Biochemist: This site on a plant NTF2 domain-containing protein mixes leucines and aromatic rings with charged side chains. How does a binder cover the oily surface while satisfying polar groups that would otherwise face water?

The target sequence is: MAQMDPDAVAKAFVEHYYSTFDNNRVGLAGLYQEASMLTFEGQKIQGSQNIVAKLTSLPFQQCKHNISTVDCQPSGPASGMLVFVSGNLQLAGEEHALKFSQMFHLMPTPQGSFYVFNDIFRLNYA

The starting minibinder is: GVDFENVEFTDEGMERLLRAVVRVLKRAAGSERALRRAFERFKRLAGEAFRRALRKARGDKKKLDQIADNFAFFLARLHRVYERIRAEARRRQ

The two are predicted to dock like this:
Amino acid sequence: MAQMDPDAVAKAFVEHYYSTFDNNRVGLAGLYQEASMLTFEGQKIQGSQNIVAKLTSLPFQQCKHNISTVDCQPSGPASGMLVFVSGNLQLAGEEHALKFSQMFHLMPTPQGSFYVFNDIFRLNYA
Amino acid sequence: GVDFENVEFTDEGMERLLRAVVRVLKRAAGSERALRRAFERFKRLAGEAFRRALRKARGDKKKLDQIADNFAFFLARLHRVYERIRAEARRRQ
């Protein structure tokens, strides 16, 4: 709240999101709301509980997200923020990390933090 | 070779399939053309197995989602393994 630098806000959010994903995926429920939507490899999921159920059902147990780039820009009125992430996803026991991209559309909370309103995830092949 | 007729779209089934595919790709690595041909063949065969699995699971949303997720991660793994094998082969020659 004292800091208005959108790049710093986006970086902090991304660090928190993936740390939570990698260490305690169920903890992501607090970052989504009923109106939130995730599109995961073309599958659309709506609502915090459904989104977390999807993420906990993915075909791996332990992973590490290694972030390469984070871009952000305002999403228009209502103080929203678009955040675009690229990096790789290392699954436990796999030799090679998988490339990914993810877009977060963040909206402010009354507490001065952000929640994920829209979320799009893609595995990249090249 | 590699059995694409009895593919299970589960964590264990995908791991077995990937290991089998990797063995063949590594043996083909002496020829970039043979390596690429094997990789393209495996993508096609995996896609055919995927479509068969979807047809068998029609009407079962949870099973359809599981099959799709496993196939998406398998393809990503296959692409990364192919790229690494090709890069290693080029460094040796």

Structural biologist: We can compare each trial's swaps with the parent, the best design so far. All structures and binding effects here are inferred by computation, not observed.

Biochemist: What happens with His79Phe and Val81Glu in the binder's third helix?

Structural biologist: His79 rests against target Tyr125, while Val81 grazes target His96. The pair is strongly disfavored by the calculation. No reliable binding arrangement emerges, and neither swap can be blamed individually.

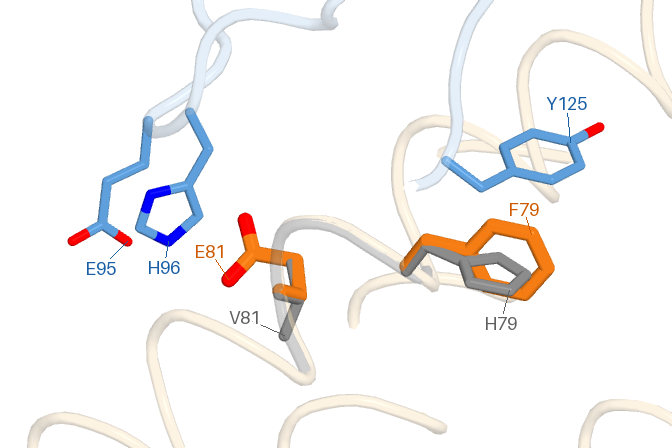
His79Phe and Val81Glu are overlaid on the parent's pose, with old side chains gray, new ones orange, and target Glu95, His96 and Tyr125 blue. In every panel, a dashed line is a polar contact in that particular model; only those that persist from model to model count as bonds in the text.

Biochemist: And Ala76Tyr with Arg80Met?

Structural biologist: On the same helix, Ala76 meets target Leu98, Leu123 and Tyr125. Arg80 hydrogen-bonds to the target's Ala97 backbone, touches its Leu98 and lies near its like-charged Lys99. This variant greatly underperforms in silico and cannot be placed confidently. Crowding or a lost hydrogen bond could contribute.

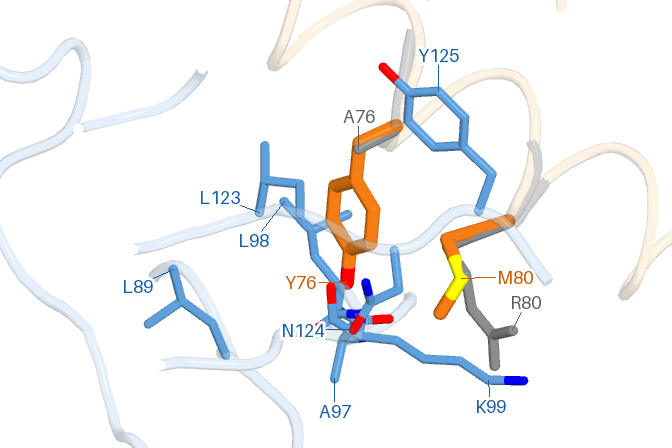
Ala76Tyr and Arg80Met are overlaid near target Ala97, Leu98, Leu123 and Tyr125.

Biochemist: What about Asp69Pro?

Structural biologist: Asp69, also in helix three, forms a salt bridge with target Lys54 and touches target Pro59. The swap is predicted to be very damaging, leaving the pose uncertain. Proline removes the charge and may also distort the helix.

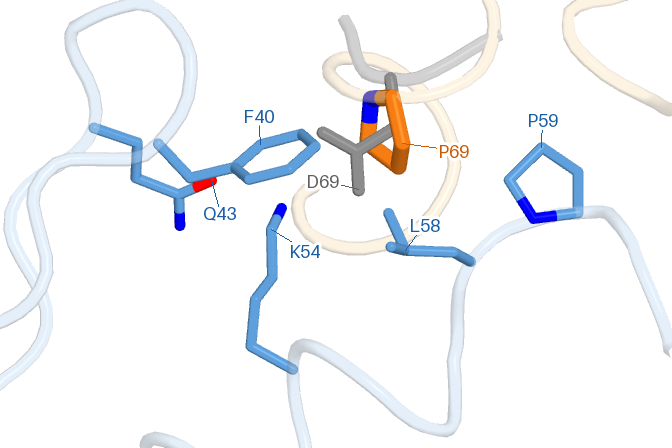
Asp69Pro is shown with target Lys54 and Pro59.

Biochemist: How do Phe73Trp and Arg84Ser fare together?

Structural biologist: Phe73 reaches from helix three into a hydrophobic pocket of target Phe40, Pro59, Phe60, Leu91, Leu98 and Leu123. Farther along, Arg84 touches target His96. Predicted binding is far worse, with no dependable pose. Tryptophan may overfill the pocket, though its effect is not isolated.

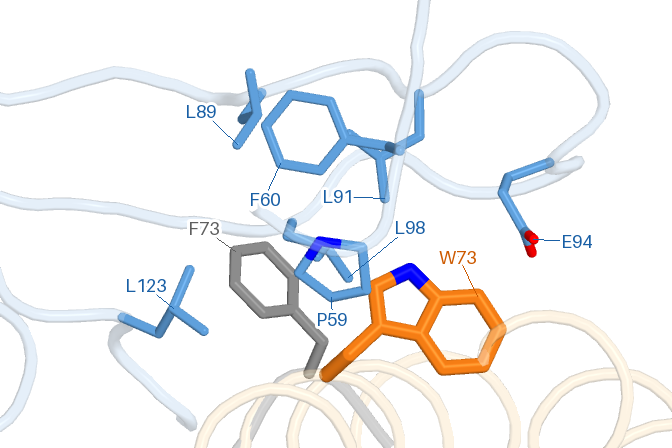
Phe73Trp is overlaid among target Phe60, Leu91, Leu98 and Leu123.

Biochemist: What does Asp69Ser do?

Structural biologist: It replaces the aspartate contacting target Lys54 and Pro59. The modelled interaction gets much weaker, and its geometry is unresolved. Serine is polar but neutral, so the missing salt bridge is a plausible cause.

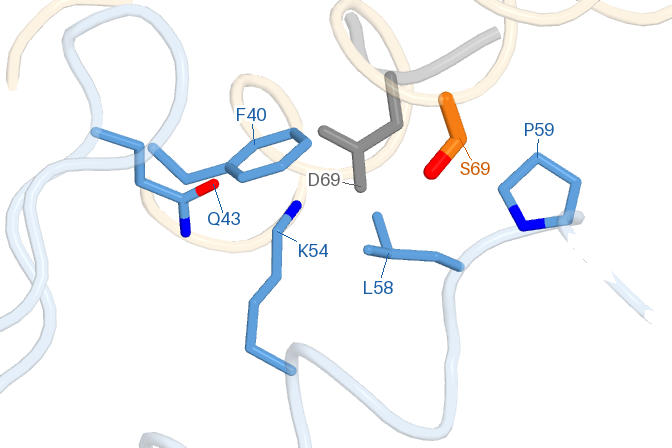
Asp69Ser appears beside target Gln43, Lys54 and Pro59.

Biochemist: And Ala76Gly?

Structural biologist: That removes the methyl group nestled against target Leu98, Leu123 and Tyr125. The calculation heavily disfavors it and gives no trustworthy placement. Glycine probably costs both hydrophobic contact and helix stability.

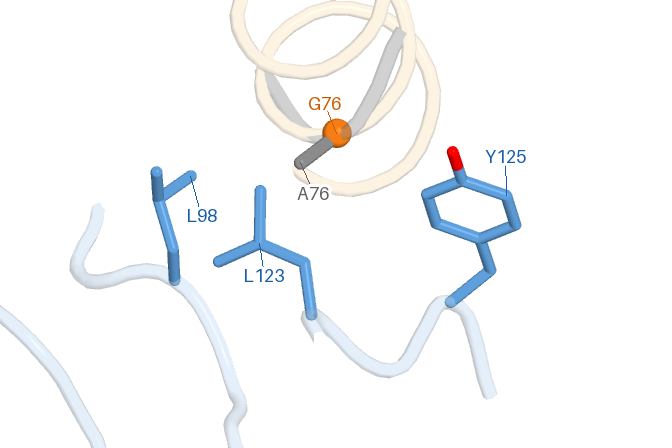
Ala76Gly is overlaid beside target Leu98, Leu123 and Tyr125.

Biochemist: What about Glu15Asp with Arg77Gly?

Structural biologist: Glu15, in helix one, sits near the like-charged target Glu94, which binder Arg77 touches and salt-bridges from helix three. The variant is predicted to bind much worse, with no settled pose. Losing that bridge or loosening the helix could explain it, but the swaps are not separated.

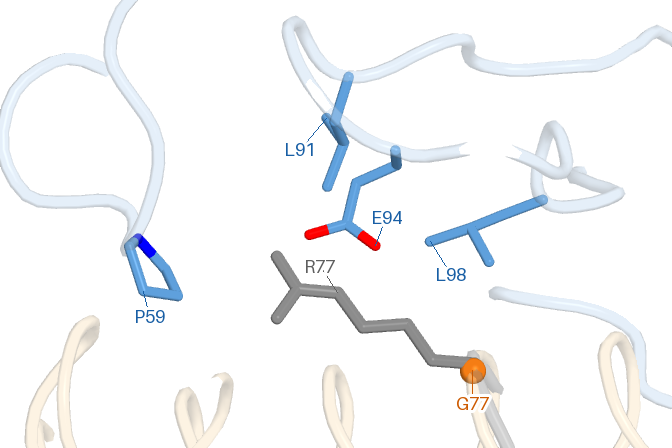
Arg77Gly is overlaid near target Glu94 and Leu98.

Biochemist: How does Ala76Leu compare?

Structural biologist: The alanine adjoins target Leu98, Leu123 and Tyr125. Leucine underperforms by a wide margin in silico, and its contacts cannot be assigned. Its oily character suits those neighbors, so size is the likelier problem.

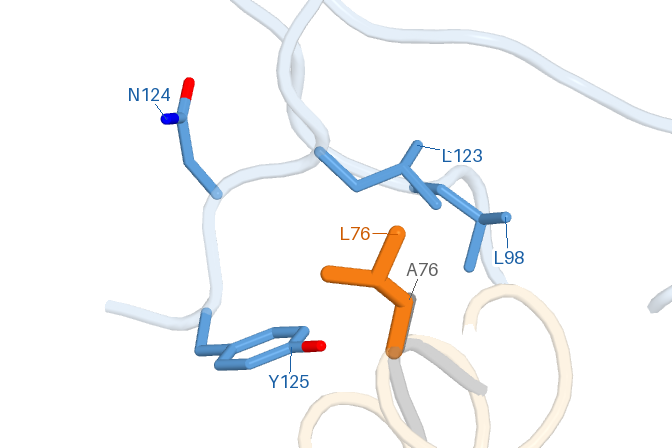
Ala76Leu is overlaid against target Leu98, Leu123 and Tyr125.

Biochemist: And Asp69Phe?

Structural biologist: An aromatic ring replaces the acid meeting target Lys54 and Pro59. This is predicted to be severely damaging, with no convincing complex. Presumably nonpolar bulk cannot substitute for the charge pair.

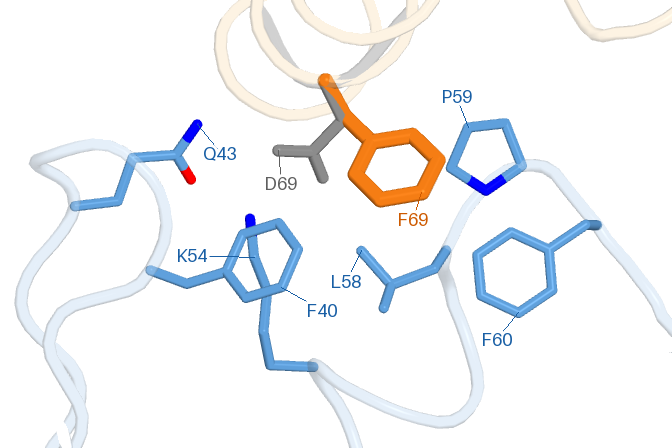
Asp69Phe is overlaid near target Lys54, Leu58 and Pro59.

Biochemist: What happens with Val81Trp?

Structural biologist: Val81 brushes target His96. The swap is favored by the calculation, and this variant replaces the starting design as parent. Trp81 lies against target Glu95 and His96, suggesting that its broad ring reaches loop surface that valine cannot.

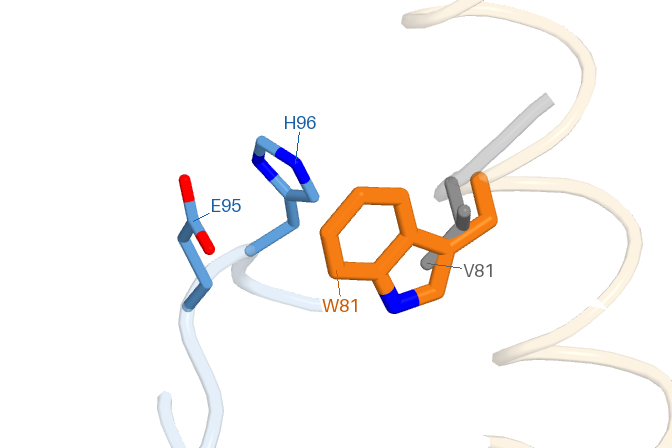
Val81Trp is shown with target Glu95 and His96.

Biochemist: And His79Lys on that parent?

Structural biologist: His79 leans on target Tyr125. With lysine, the modelled interaction gets weaker. Lys79 still touches that tyrosine, and binder Leu75 gains contact with it, so the contacts do not explain the decline.

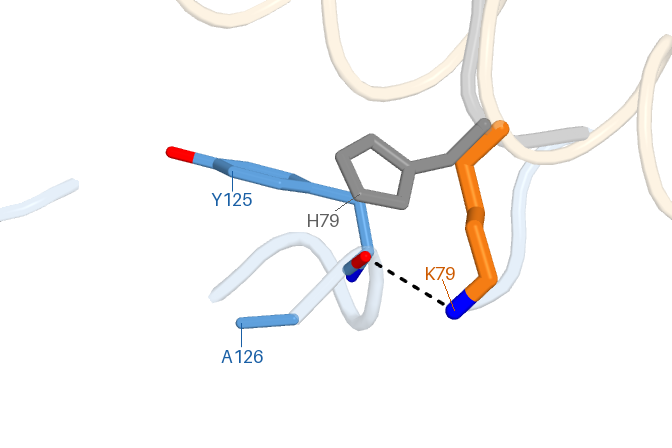
His79Lys appears beside target Tyr125 and Ala126.

Biochemist: What about Asp69Val?

Structural biologist: Here too, Asp69 pairs with target Lys54 and touches target Pro59. The variant is predicted to bind far worse. Val69 touches target Leu58 and Pro59, but the salt bridge disappears and binder Asn70 loses contact with that proline. Hydrophobic packing apparently does not compensate.

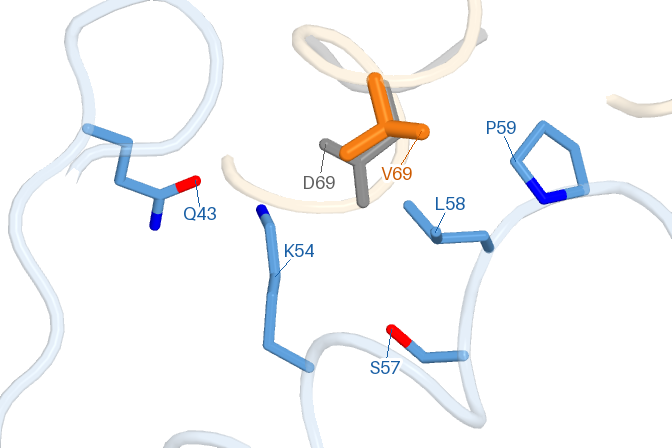
Asp69Val is shown with target Lys54, Leu58 and Pro59.

Biochemist: How does Ala76Trp fare?

Structural biologist: Ala76 still sits against target Leu98, Leu123 and Tyr125. Tryptophan is sharply disfavored by the calculation, yielding no credible pose. Together with glycine and leucine, it suggests a space suited to a methyl group.

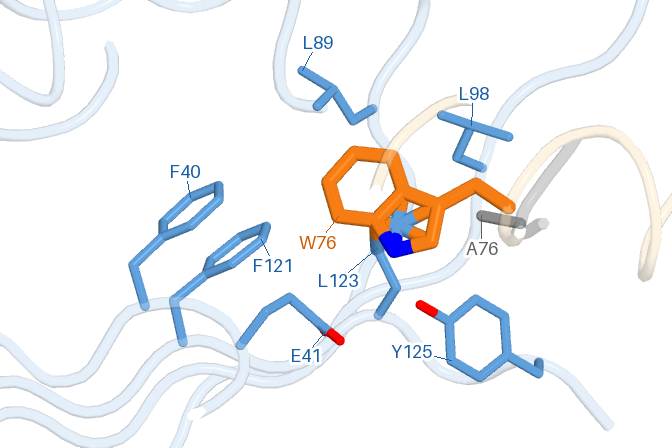
Ala76Trp appears among target Leu98, Leu123 and Tyr125.

Biochemist: What does Phe73Asn do?

Structural biologist: It puts a small amide in place of the ring surrounded by target Phe40, Pro59, Phe60, Leu91, Leu98 and Leu123. The modelled interaction gets far weaker, and the binder's position becomes uncertain. Asparagine is probably too short and polar for this oily pocket.

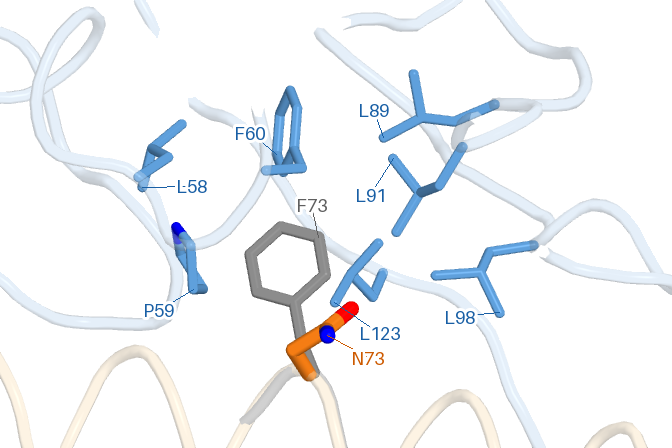
Phe73Asn is overlaid among target Pro59, Phe60, Leu91, Leu98 and Leu123.

Biochemist: And Arg84Val?

Structural biologist: Arg84 lies against target His96. The variant greatly outperforms the parent in silico and takes its place. Val84 keeps that contact, while binder Arg80 is no longer close to target Lys99. Reduced repulsion between positive charges may help, as may a compact nonpolar side chain against the histidine.

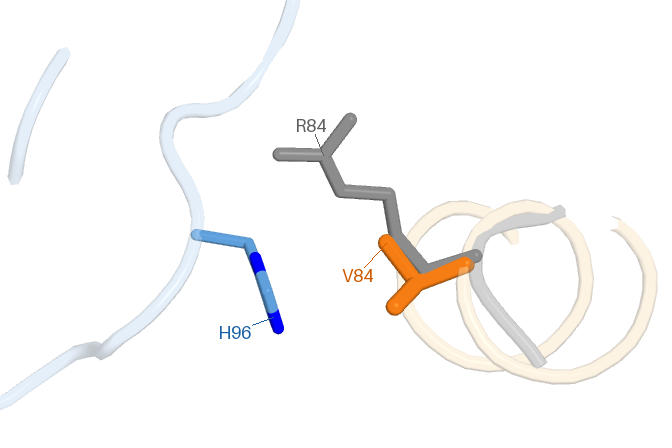
Arg84Val is shown beside target His96.

Biochemist: What do Asp11Pro and Asp65Ser do together?

Structural biologist: Asp11, in helix one, touches target Pro59, while Asp65, in helix three, skims target Gln43 and Lys54. The pair is predicted to be advantageous, and both join the parent. Pro11 retains the proline contact, and Ser65 hydrogen-bonds to both polar partners. Binder Asp69 gains contact with target Leu58, and binder Leu75 with target Tyr125. The hydrogen bonds could explain the gain, but neither swap earns separate credit.

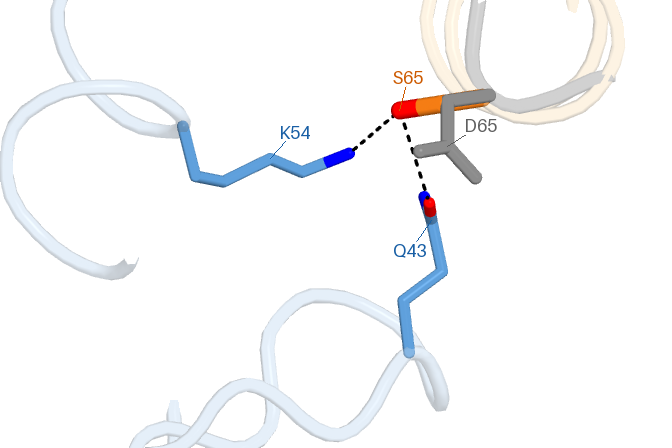
Asp65Ser is shown with target Gln43 and Lys54.

Biochemist: What about His79Asp?

Structural biologist: His79 still rests on target Tyr125. The swap underperforms in silico. Asp79 keeps that contact, touches target Ala126 and hydrogen-bonds to its backbone, so the contacts do not account for the loss.

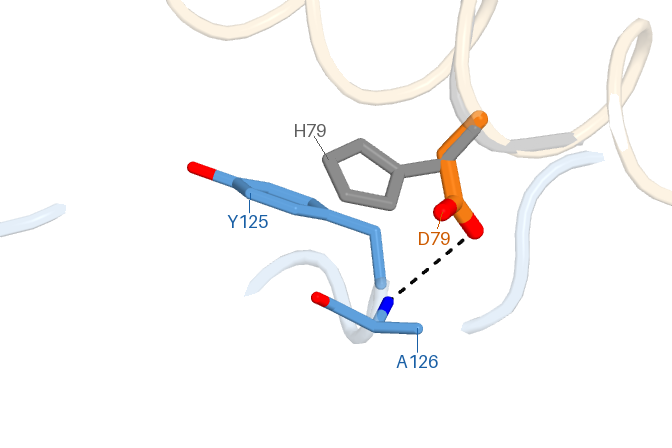
His79Asp appears beside target Tyr125 and Ala126.

Biochemist: How does Asp69Glu compare?

Structural biologist: In this parent, Asp69 hydrogen-bonds to the target's Gln43, salt-bridges its Lys54 and touches its Leu58 and Pro59. The variant is predicted to bind worse. Glu69 keeps the bridge and lies against target Lys54 and Leu58, but loses the hydrogen bond and the proline contact. Length seems to matter as well as charge.

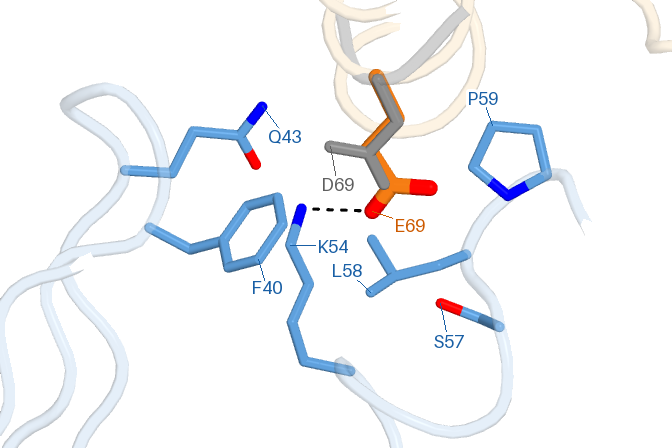
Asp69Glu is shown with target Gln43, Lys54, Leu58 and Pro59.

Biochemist: Which design comes out best overall?

Structural biologist: The one carrying Asp11Pro, Asp65Ser, Val81Trp and Arg84Val. It is predicted to bind far better than the start, with a confidently modelled interface.

Its sequence is: GVDFENVEFTPEGMERLLRAVVRVLKRAAGSERALRRAFERFKRLAGEAFRRALRKARGDKKKLSQIADNFAFFLARLHRWYEVIRAEARRRQ

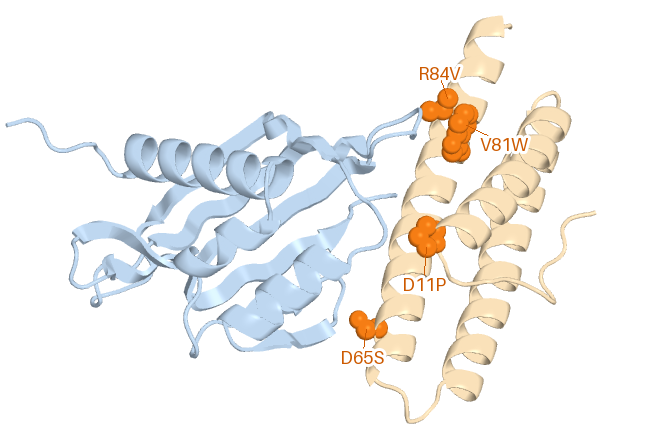
The final complex shows the target in pale blue and the binder in pale orange, with side chains that differ from the start as orange spheres.

Biochemist: So what does this target want from a binder?

Structural biologist: The predictions favor an interface carried mainly by helix three, with a closely fitted nonpolar center: Phe73 in the hydrophobic pocket and small Ala76 against target Leu98, Leu123 and Tyr125. Around it they favor matched polar partners, with the short acid Asp69 at target Lys54, Ser65 at target Gln43 and Lys54, Arg77 at target Glu94, and Arg80 at the target's Ala97 backbone, although no trial isolates those last three. Beside target His96, they prefer a broad ring at binder position 81 and a compact nonpolar residue at 84. They argue against enlarging or trimming Ala76, putting a small polar residue at 73, neutralizing or lengthening Asp69, and replacing His79 with lysine or aspartate.